The target is a nucleoid-associated protein from Actinomycetes.

Target sequence: MTDPYAVPDMDELLAQVRKQTEEVQRIQRTVEAMEIKAHSRQNEVTVTLRGDGRFTSIDIDPRAIREYDARNLSEIVLEAVNAGLQKLAEASSAKFAPVIAAAKDV

Starting minibinder sequence: SRAEKIEKVKKQLRKLHKILKKLMKGVLSPAGIMMAAIIRKVLRKILKQVEDSGDPDYKEVIKLLKKVIKVLNKMVN

Here is the predicted structure of the unmutated complex.
Amino acid sequence: MTDPYAVPDMDELLAQVRKQTEEVQRIQRTVEAMEIKAHSRQNEVTVTLRGDGRFTSIDIDPRAIREYDARNLSEIVLEAVNAGLQKLAEASSAKFAPVIAAAKDV
Amino acid sequence: SRAEKIEKVKKQLRKLHKILKKLMKGVLSPAGIMMAAIIRKVLRKILKQVEDSGDPDYKEVIKLLKKVIKVLNKMVN
């Protein structure tokens, strides 16, 4: 006597797909509009990246160019790059936490 | 009608597939990976529900869902 099938209505499926797509795309656009600046520990190198992960500048203190050989300077640049990626990951996680929670109820 | 509703779902899934393929061509940020994981979780739940129905009218919807999930799998890793 109860409904022998529990398939969601197709209008409901469409609404769920649209809702999730639009919600995540809106947050993605907000995150991609972000600008992140990070630096090496001694501020020798500063990097800038957008929320989509694209680096837009690397600024190297001229004193670092005088003080470090290419190998050491490359390591310092990598330190700044990794700091930028960590900041982006943290900011992105904060923006997506509510969406992840909402998706559990689908 | 039922057939018209099924066509609307298929059309929306094709749109979603196209949007995701476009996003995948760009640089995938941590936010992009999280987006893909979230959508994938939702679509996997829907796929299971539709598959469990056993209704042959949903055969193409199942195919499209699997196609979209395949793109999402690539985006996650």

All structures and binding effects described here are computed predictions, not experimental measurements.

## Round 1: positions 5 and 34

Swapping K5→D in the binder's first helix and M34→Y in its second left predicted affinity about the same. D5 replaced a salt bridge to target D11 with a like-charge pairing, while Y34 kept target I100 but lost S93 and F96. These apparent losses don't explain the even result. Neither swap was kept.

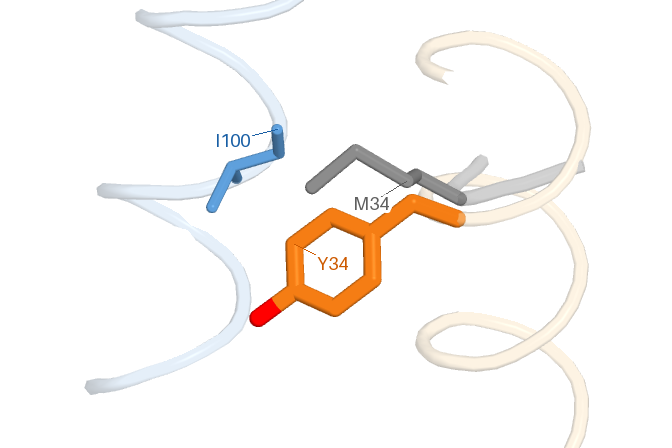
M34→Y near target I100, with the old binder laid onto the new pose (old side chain gray, new orange, target blue). Throughout, dashed lines are the polar contacts of just the one model drawn; the description keeps to bonds found in a majority of the models.

## Round 2: positions 6 and 29

Predicted affinity was higher with I6→V in helix 1 and S29→T in the following loop. V6 still touched target M10. T29 kept target D52 and also reached L88, plausibly through its extra methyl group, and binder A31 gained target S92. Both swaps were carried forward.

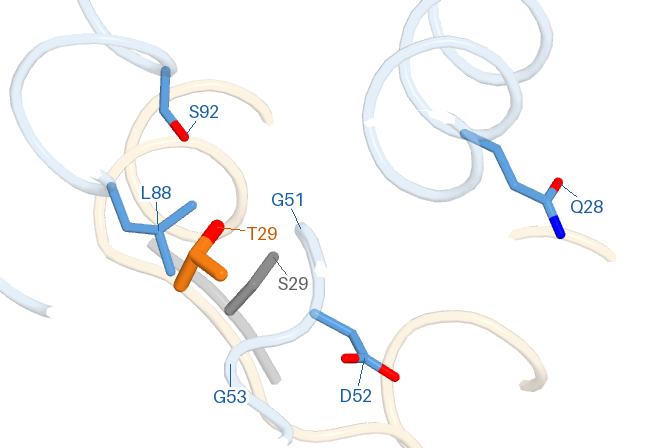
S29→T among target Q28, G51, D52, G53, L88 and S92.

## Round 3: positions 23 and 35

L23→P in helix 1 and M35→A in helix 2 made little difference to predicted affinity and were dropped. P23 only grazed target Q28, and A35 exchanged target V24 and I27 for F96. Packing was lost elsewhere too, so the contacts leave this tolerance unexplained.

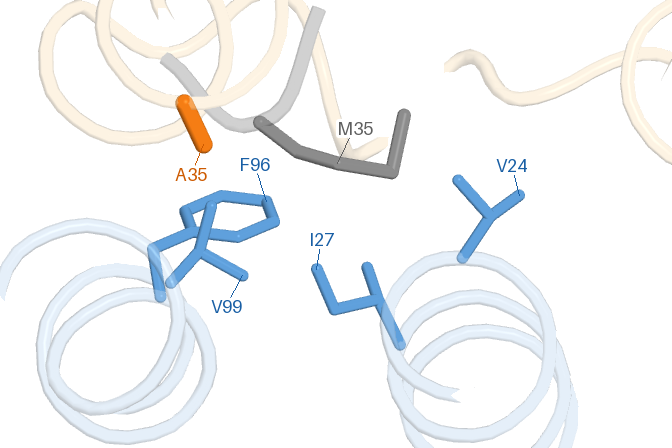
M35→A with target V24, I27, F96 and V99.

## Round 4: positions 20 and 45

With L20→K in helix 1 and K45→R in helix 2, predicted affinity was far lower, and the binder could not be placed reliably. L20 had rested against target V24, whereas K45 had no stable partner. Putting a charge against that valine is the likelier problem.

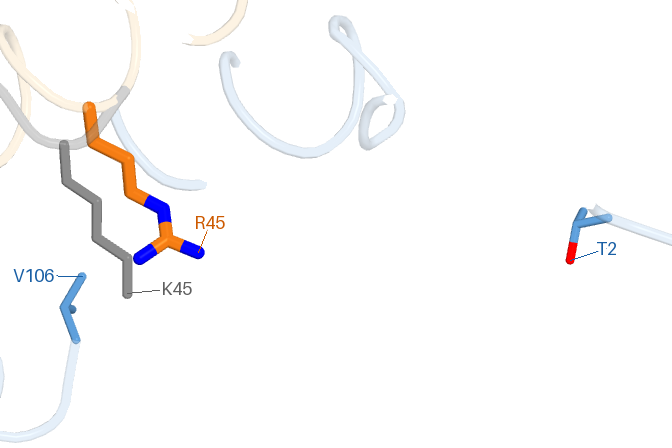
K45→R with target T2 and V106.

## Round 5: positions 8 and 16

The helix 1 swaps K8→E and L16→Q gave far higher predicted affinity. E8 stayed against target L14 and formed a salt bridge with R18, whose charge the old lysine had shared. Q16 retained leucine's packing with target Q20 and T21 while hydrogen bonding to T21 and the V17 backbone, something leucine's side chain cannot do. Either swap could account for the gain, and both joined the best design so far.

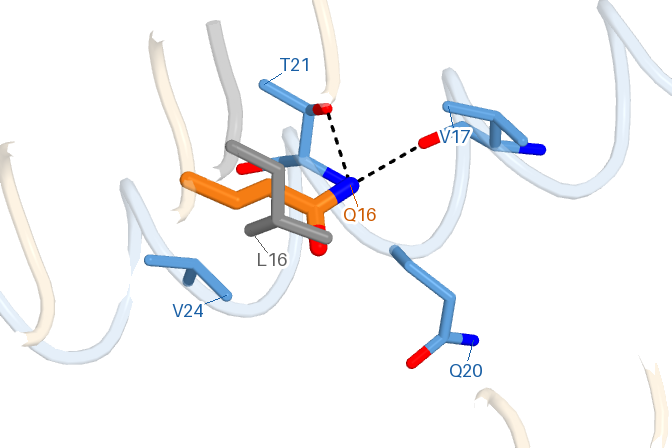
L16→Q with target V17, Q20, T21 and V24.

## Round 6: positions 16 and 22

Q16→R and K22→R, both in helix 1, sent predicted affinity far lower, with no trustworthy pose. Arginine could in principle preserve K22's salt bridge to target E32. Suspicion therefore falls on position 16, where a longer, charged side chain may not fit glutamine's hydrogen-bonding site.

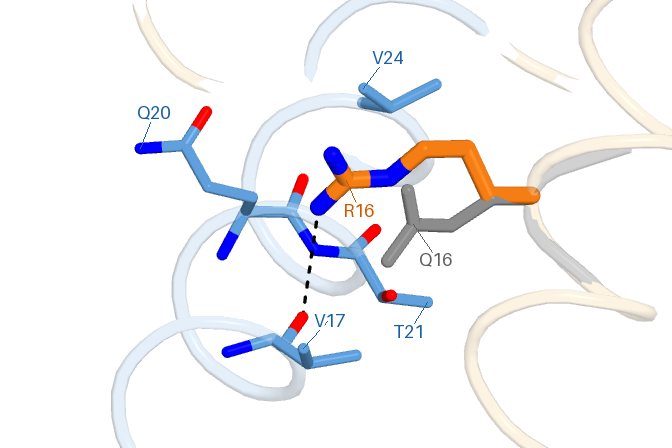
Q16→R with target V17, Q20, T21 and V24.

## Round 7: positions 6 and 34

Predicted affinity held steady after V6→I in helix 1 and M34→E in helix 2. The positions kept their respective target partners, M10 and I100. E34 added a salt bridge to target K104, while binder E8 lost packing against target R18. An extra charge pair was no guarantee of progress, and the swaps were set aside.

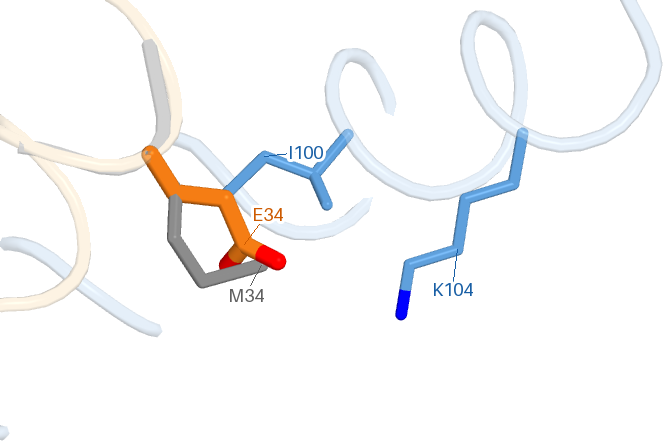
M34→E with target I100 and K104.

## Round 8: positions 12 and 35

Pairing Q12→H in helix 1 with M35→I in helix 2 left predicted affinity essentially unchanged. H12 preserved packing with target V17, R18 and T21 and a hydrogen bond to T21, though the backbone bond went. I35 covered the same hydrophobic patch as methionine. Both looked like workable substitutes, but neither was kept.

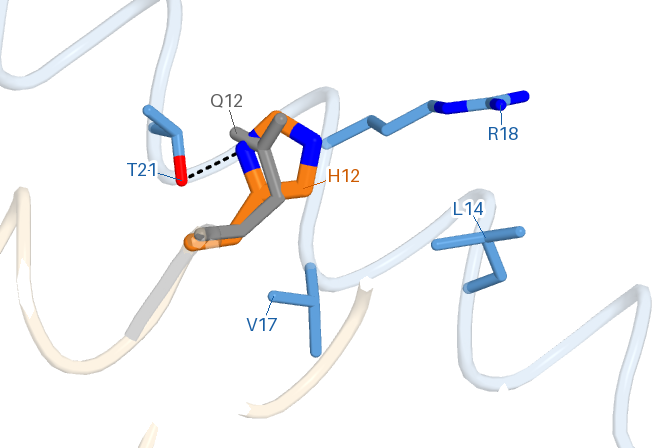
Q12→H with target L14, V17, R18 and T21.

## Round 9: positions 6 and 32

V6→I in helix 1 and G32→L in helix 2 produced higher predicted affinity, and both entered the best design so far. Position 6 touched target M10 either way. G32 had only brushed target S92 and F96, whereas L32 packed against target V31. Leucine adds hydrophobic surface and favors a helix more than glycine does, making it the likelier contributor, though it was not tested alone.

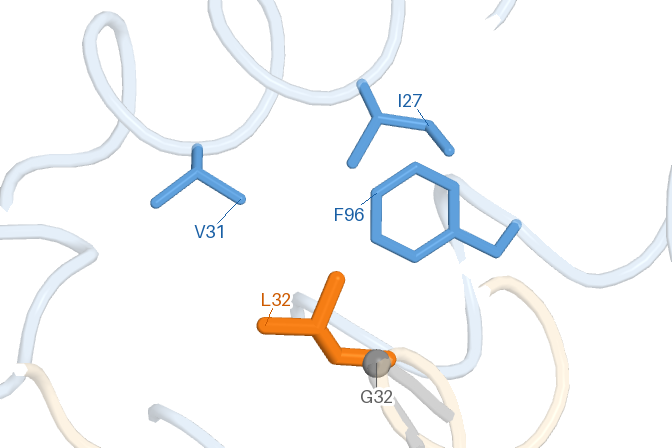
G32→L with target I27, V31 and F96.

## Round 10: positions 16 and 32

Predicted affinity was far lower for Q16→F in helix 1 with L32→T in helix 2. F16 still packed but could not hydrogen bond to target V17 or T21, and binder Q12 also lost a bond to T21. The smaller, polar T32 scarcely reached target V31. Both changes may have hurt.

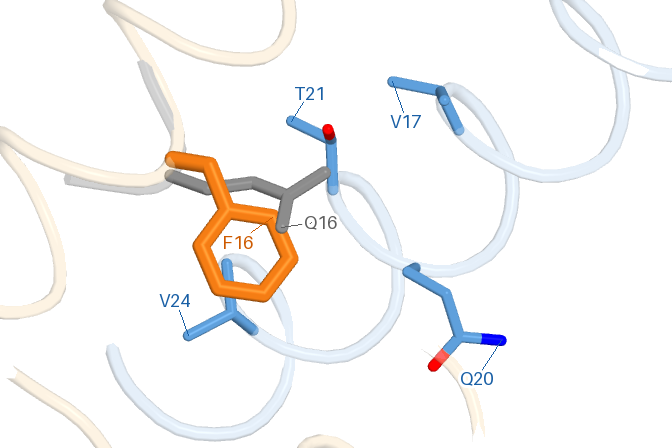
Q16→F with target V17, Q20, T21 and V24.

## Round 11: positions 29 and 38

Combining T29→I in the loop with I38→R in helix 2 made predicted affinity much lower. Lacking a hydroxyl, I29 lost the hydrogen bond to target S92, along with packing against L88 and A89. R38 found no lasting contact where isoleucine had met the nonpolar target residues I100 and A103.

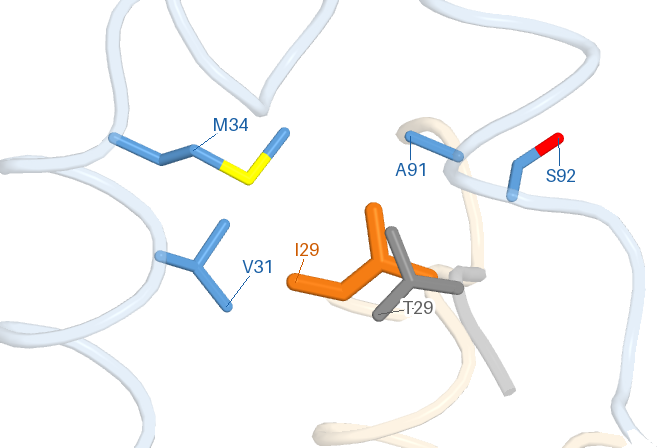
T29→I near target V31, M34, A91 and S92, with the old binder laid onto the new pose.

## Round 12: positions 26 and 29

The loop swaps G26→R and T29→S led to far lower predicted affinity. R26 formed a salt bridge with target D52 but sat near the target's positive R54, and binder V27 lost its packing against D52. S29 kept the hydrogen bond to target S92 without threonine's packing. The loop may need both glycine's flexibility and threonine's methyl group.

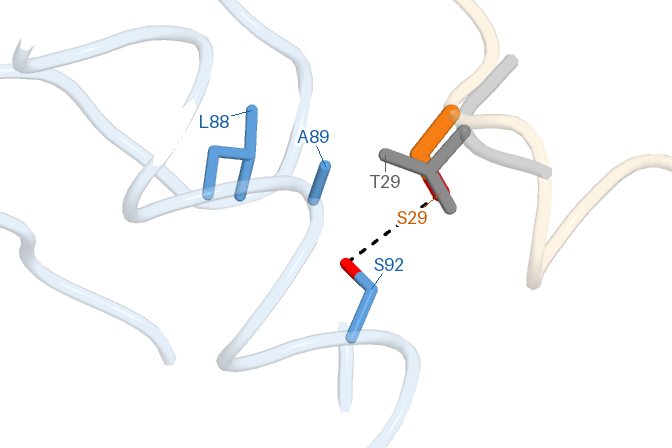
T29→S with target L88, A89 and S92.

## Round 13: positions 31 and 35

In helix 2, A31→W and M35→I left predicted affinity far lower. W31 gained target I100 and a hydrogen bond to S93 but lost F96. I35 lost target V99, and binder T29 lost target A89. Since I35 was tolerated in round 8, tryptophan's bulk is the more probable cause.

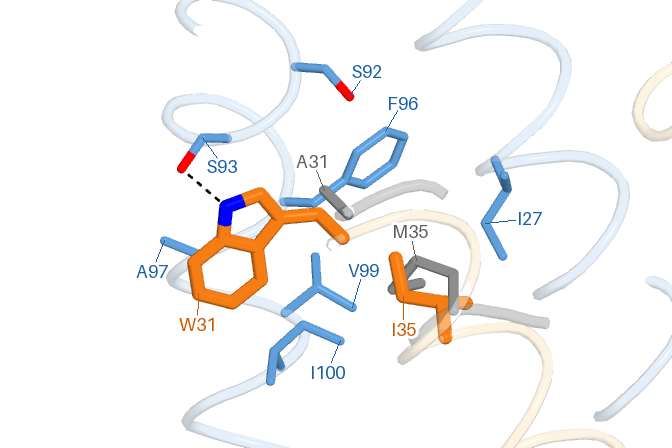
A31→W and M35→I with target I27, S92, S93, F96, V99 and I100.

## Round 14: positions 43 and 58

Predicted affinity hardly moved with L43→I in helix 2 and Y58→I in helix 3. I43 still met target Q20. Tyrosine had packed against target M10 and L13, while I58 only skimmed P8 and M10, suggesting that this packing contributes little. The best design so far stood.

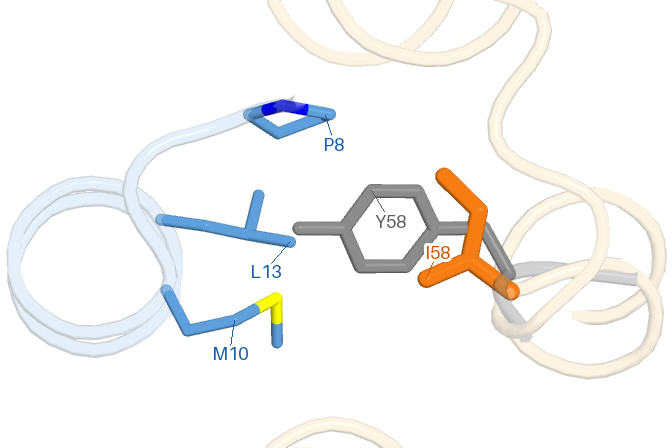
Y58→I with target P8, M10 and L13.

## Round 15: positions 6 and 53

I6→L in helix 1 and S53→F in helix 2 yielded similar predicted affinity and were not kept. L6 stayed on target M10 and F53 on target V7, so the much larger ring found no additional partner.

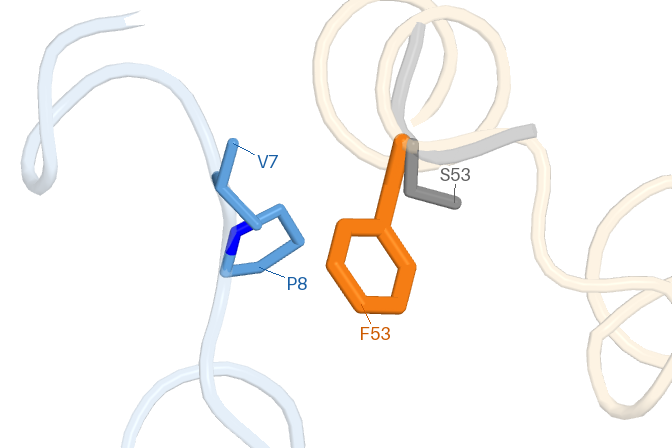
S53→F with target V7 and P8.

## Round 16: positions 31 and 38

After A31→L and I38→D in helix 2, predicted affinity was much lower. L31 additionally reached target I100, but binder T29 lost its hold on target S92, perhaps through crowding. The short, charged D38 gave up target I100 and A103, as arginine had.

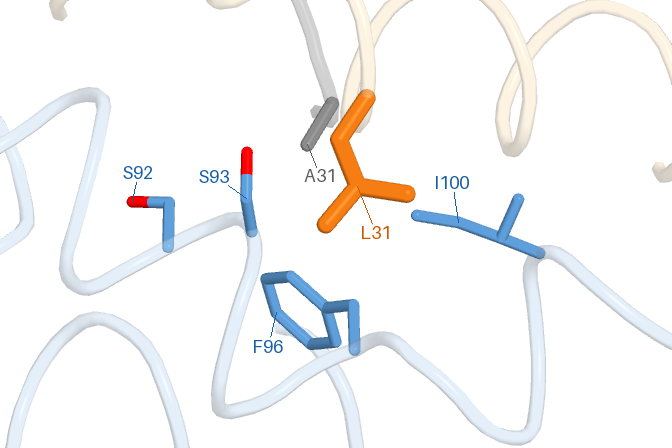
A31→L with target S92, S93, F96 and I100.

## Round 17: positions 12 and 32

Q12→W in helix 1 and L32→W in helix 2 gave far lower predicted affinity and no dependable pose. Q12 had hydrogen bonded to target T21, and L32 had rested on target V31. Either site may lack room for tryptophan.

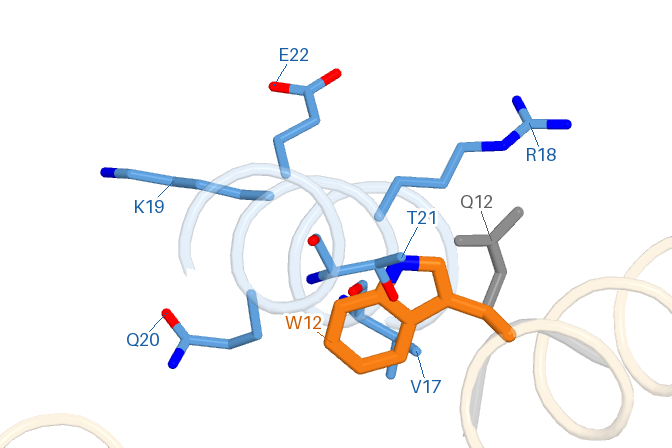
Q12→W near target V17, R18, Q20 and T21, with the variant laid onto the earlier design's pose.

## Round 18: positions 12 and 13

With Q12→N and L13→Y in helix 1, predicted affinity stayed about level. The shorter N12 lost target R18 but retained a hydrogen bond to T21, and Y13 still met target V17. Binder Q16 lost its bond to the target V17 backbone, so that bond may be dispensable. Neither swap was adopted.

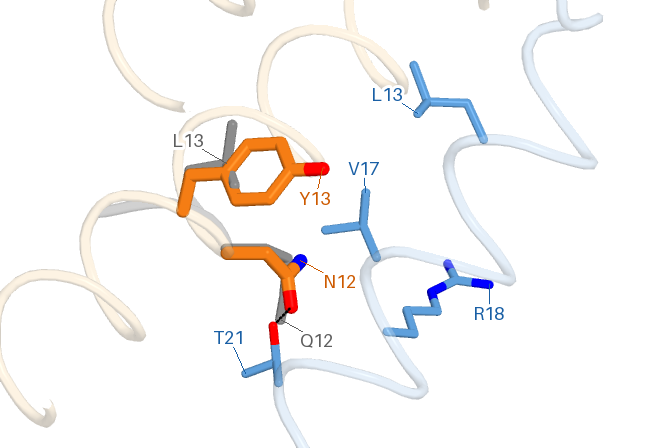
Q12→N and L13→Y with target L13, V17, R18 and T21.

## The final design

The best design overall came from round 9, with far higher predicted affinity than the start. It carried K8→E, L16→Q, S29→T and G32→L, while position 6 had returned to isoleucine.

Final sequence: SRAEKIEEVKKQLRKQHKILKKLMKGVLTPALIMMAAIIRKVLRKILKQVEDSGDPDYKEVIKLLKKVIKVLNKMVN

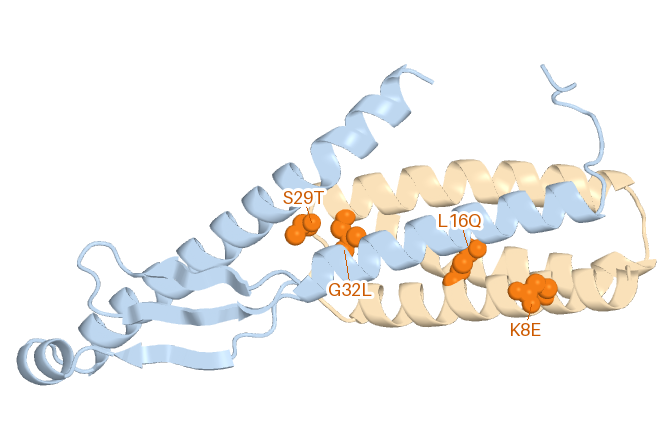
The final complex, with the target pale blue, the binder pale orange and side chains that differ from the start as orange spheres.

## What this target wants

Because swaps came in pairs, preferences at single positions are inferences. Along binder helix 1, the predictions favor hydrogen-bonding side chains facing target T21: glutamine at 16, and glutamine, histidine or asparagine at 12. They also favor glutamate at 8 opposite target R18 and leucine at 20 against target V24.

In the binder's loop, they favor glycine at 26 and threonine at 29, which both packs and hydrogen bonds to target S92. Helix 2 fared best with a small alanine at 31, leucine at 32 against target V31, and isoleucine at 38 against target I100 and A103.

Binder positions 5, 6, 13, 34, 35, 43, 53 and 58 appeared tolerant of the swaps tried. The predictions argue against charge at 20 or 38, arginine or phenylalanine at 16, large side chains at 31, and tryptophan at 12 or 32.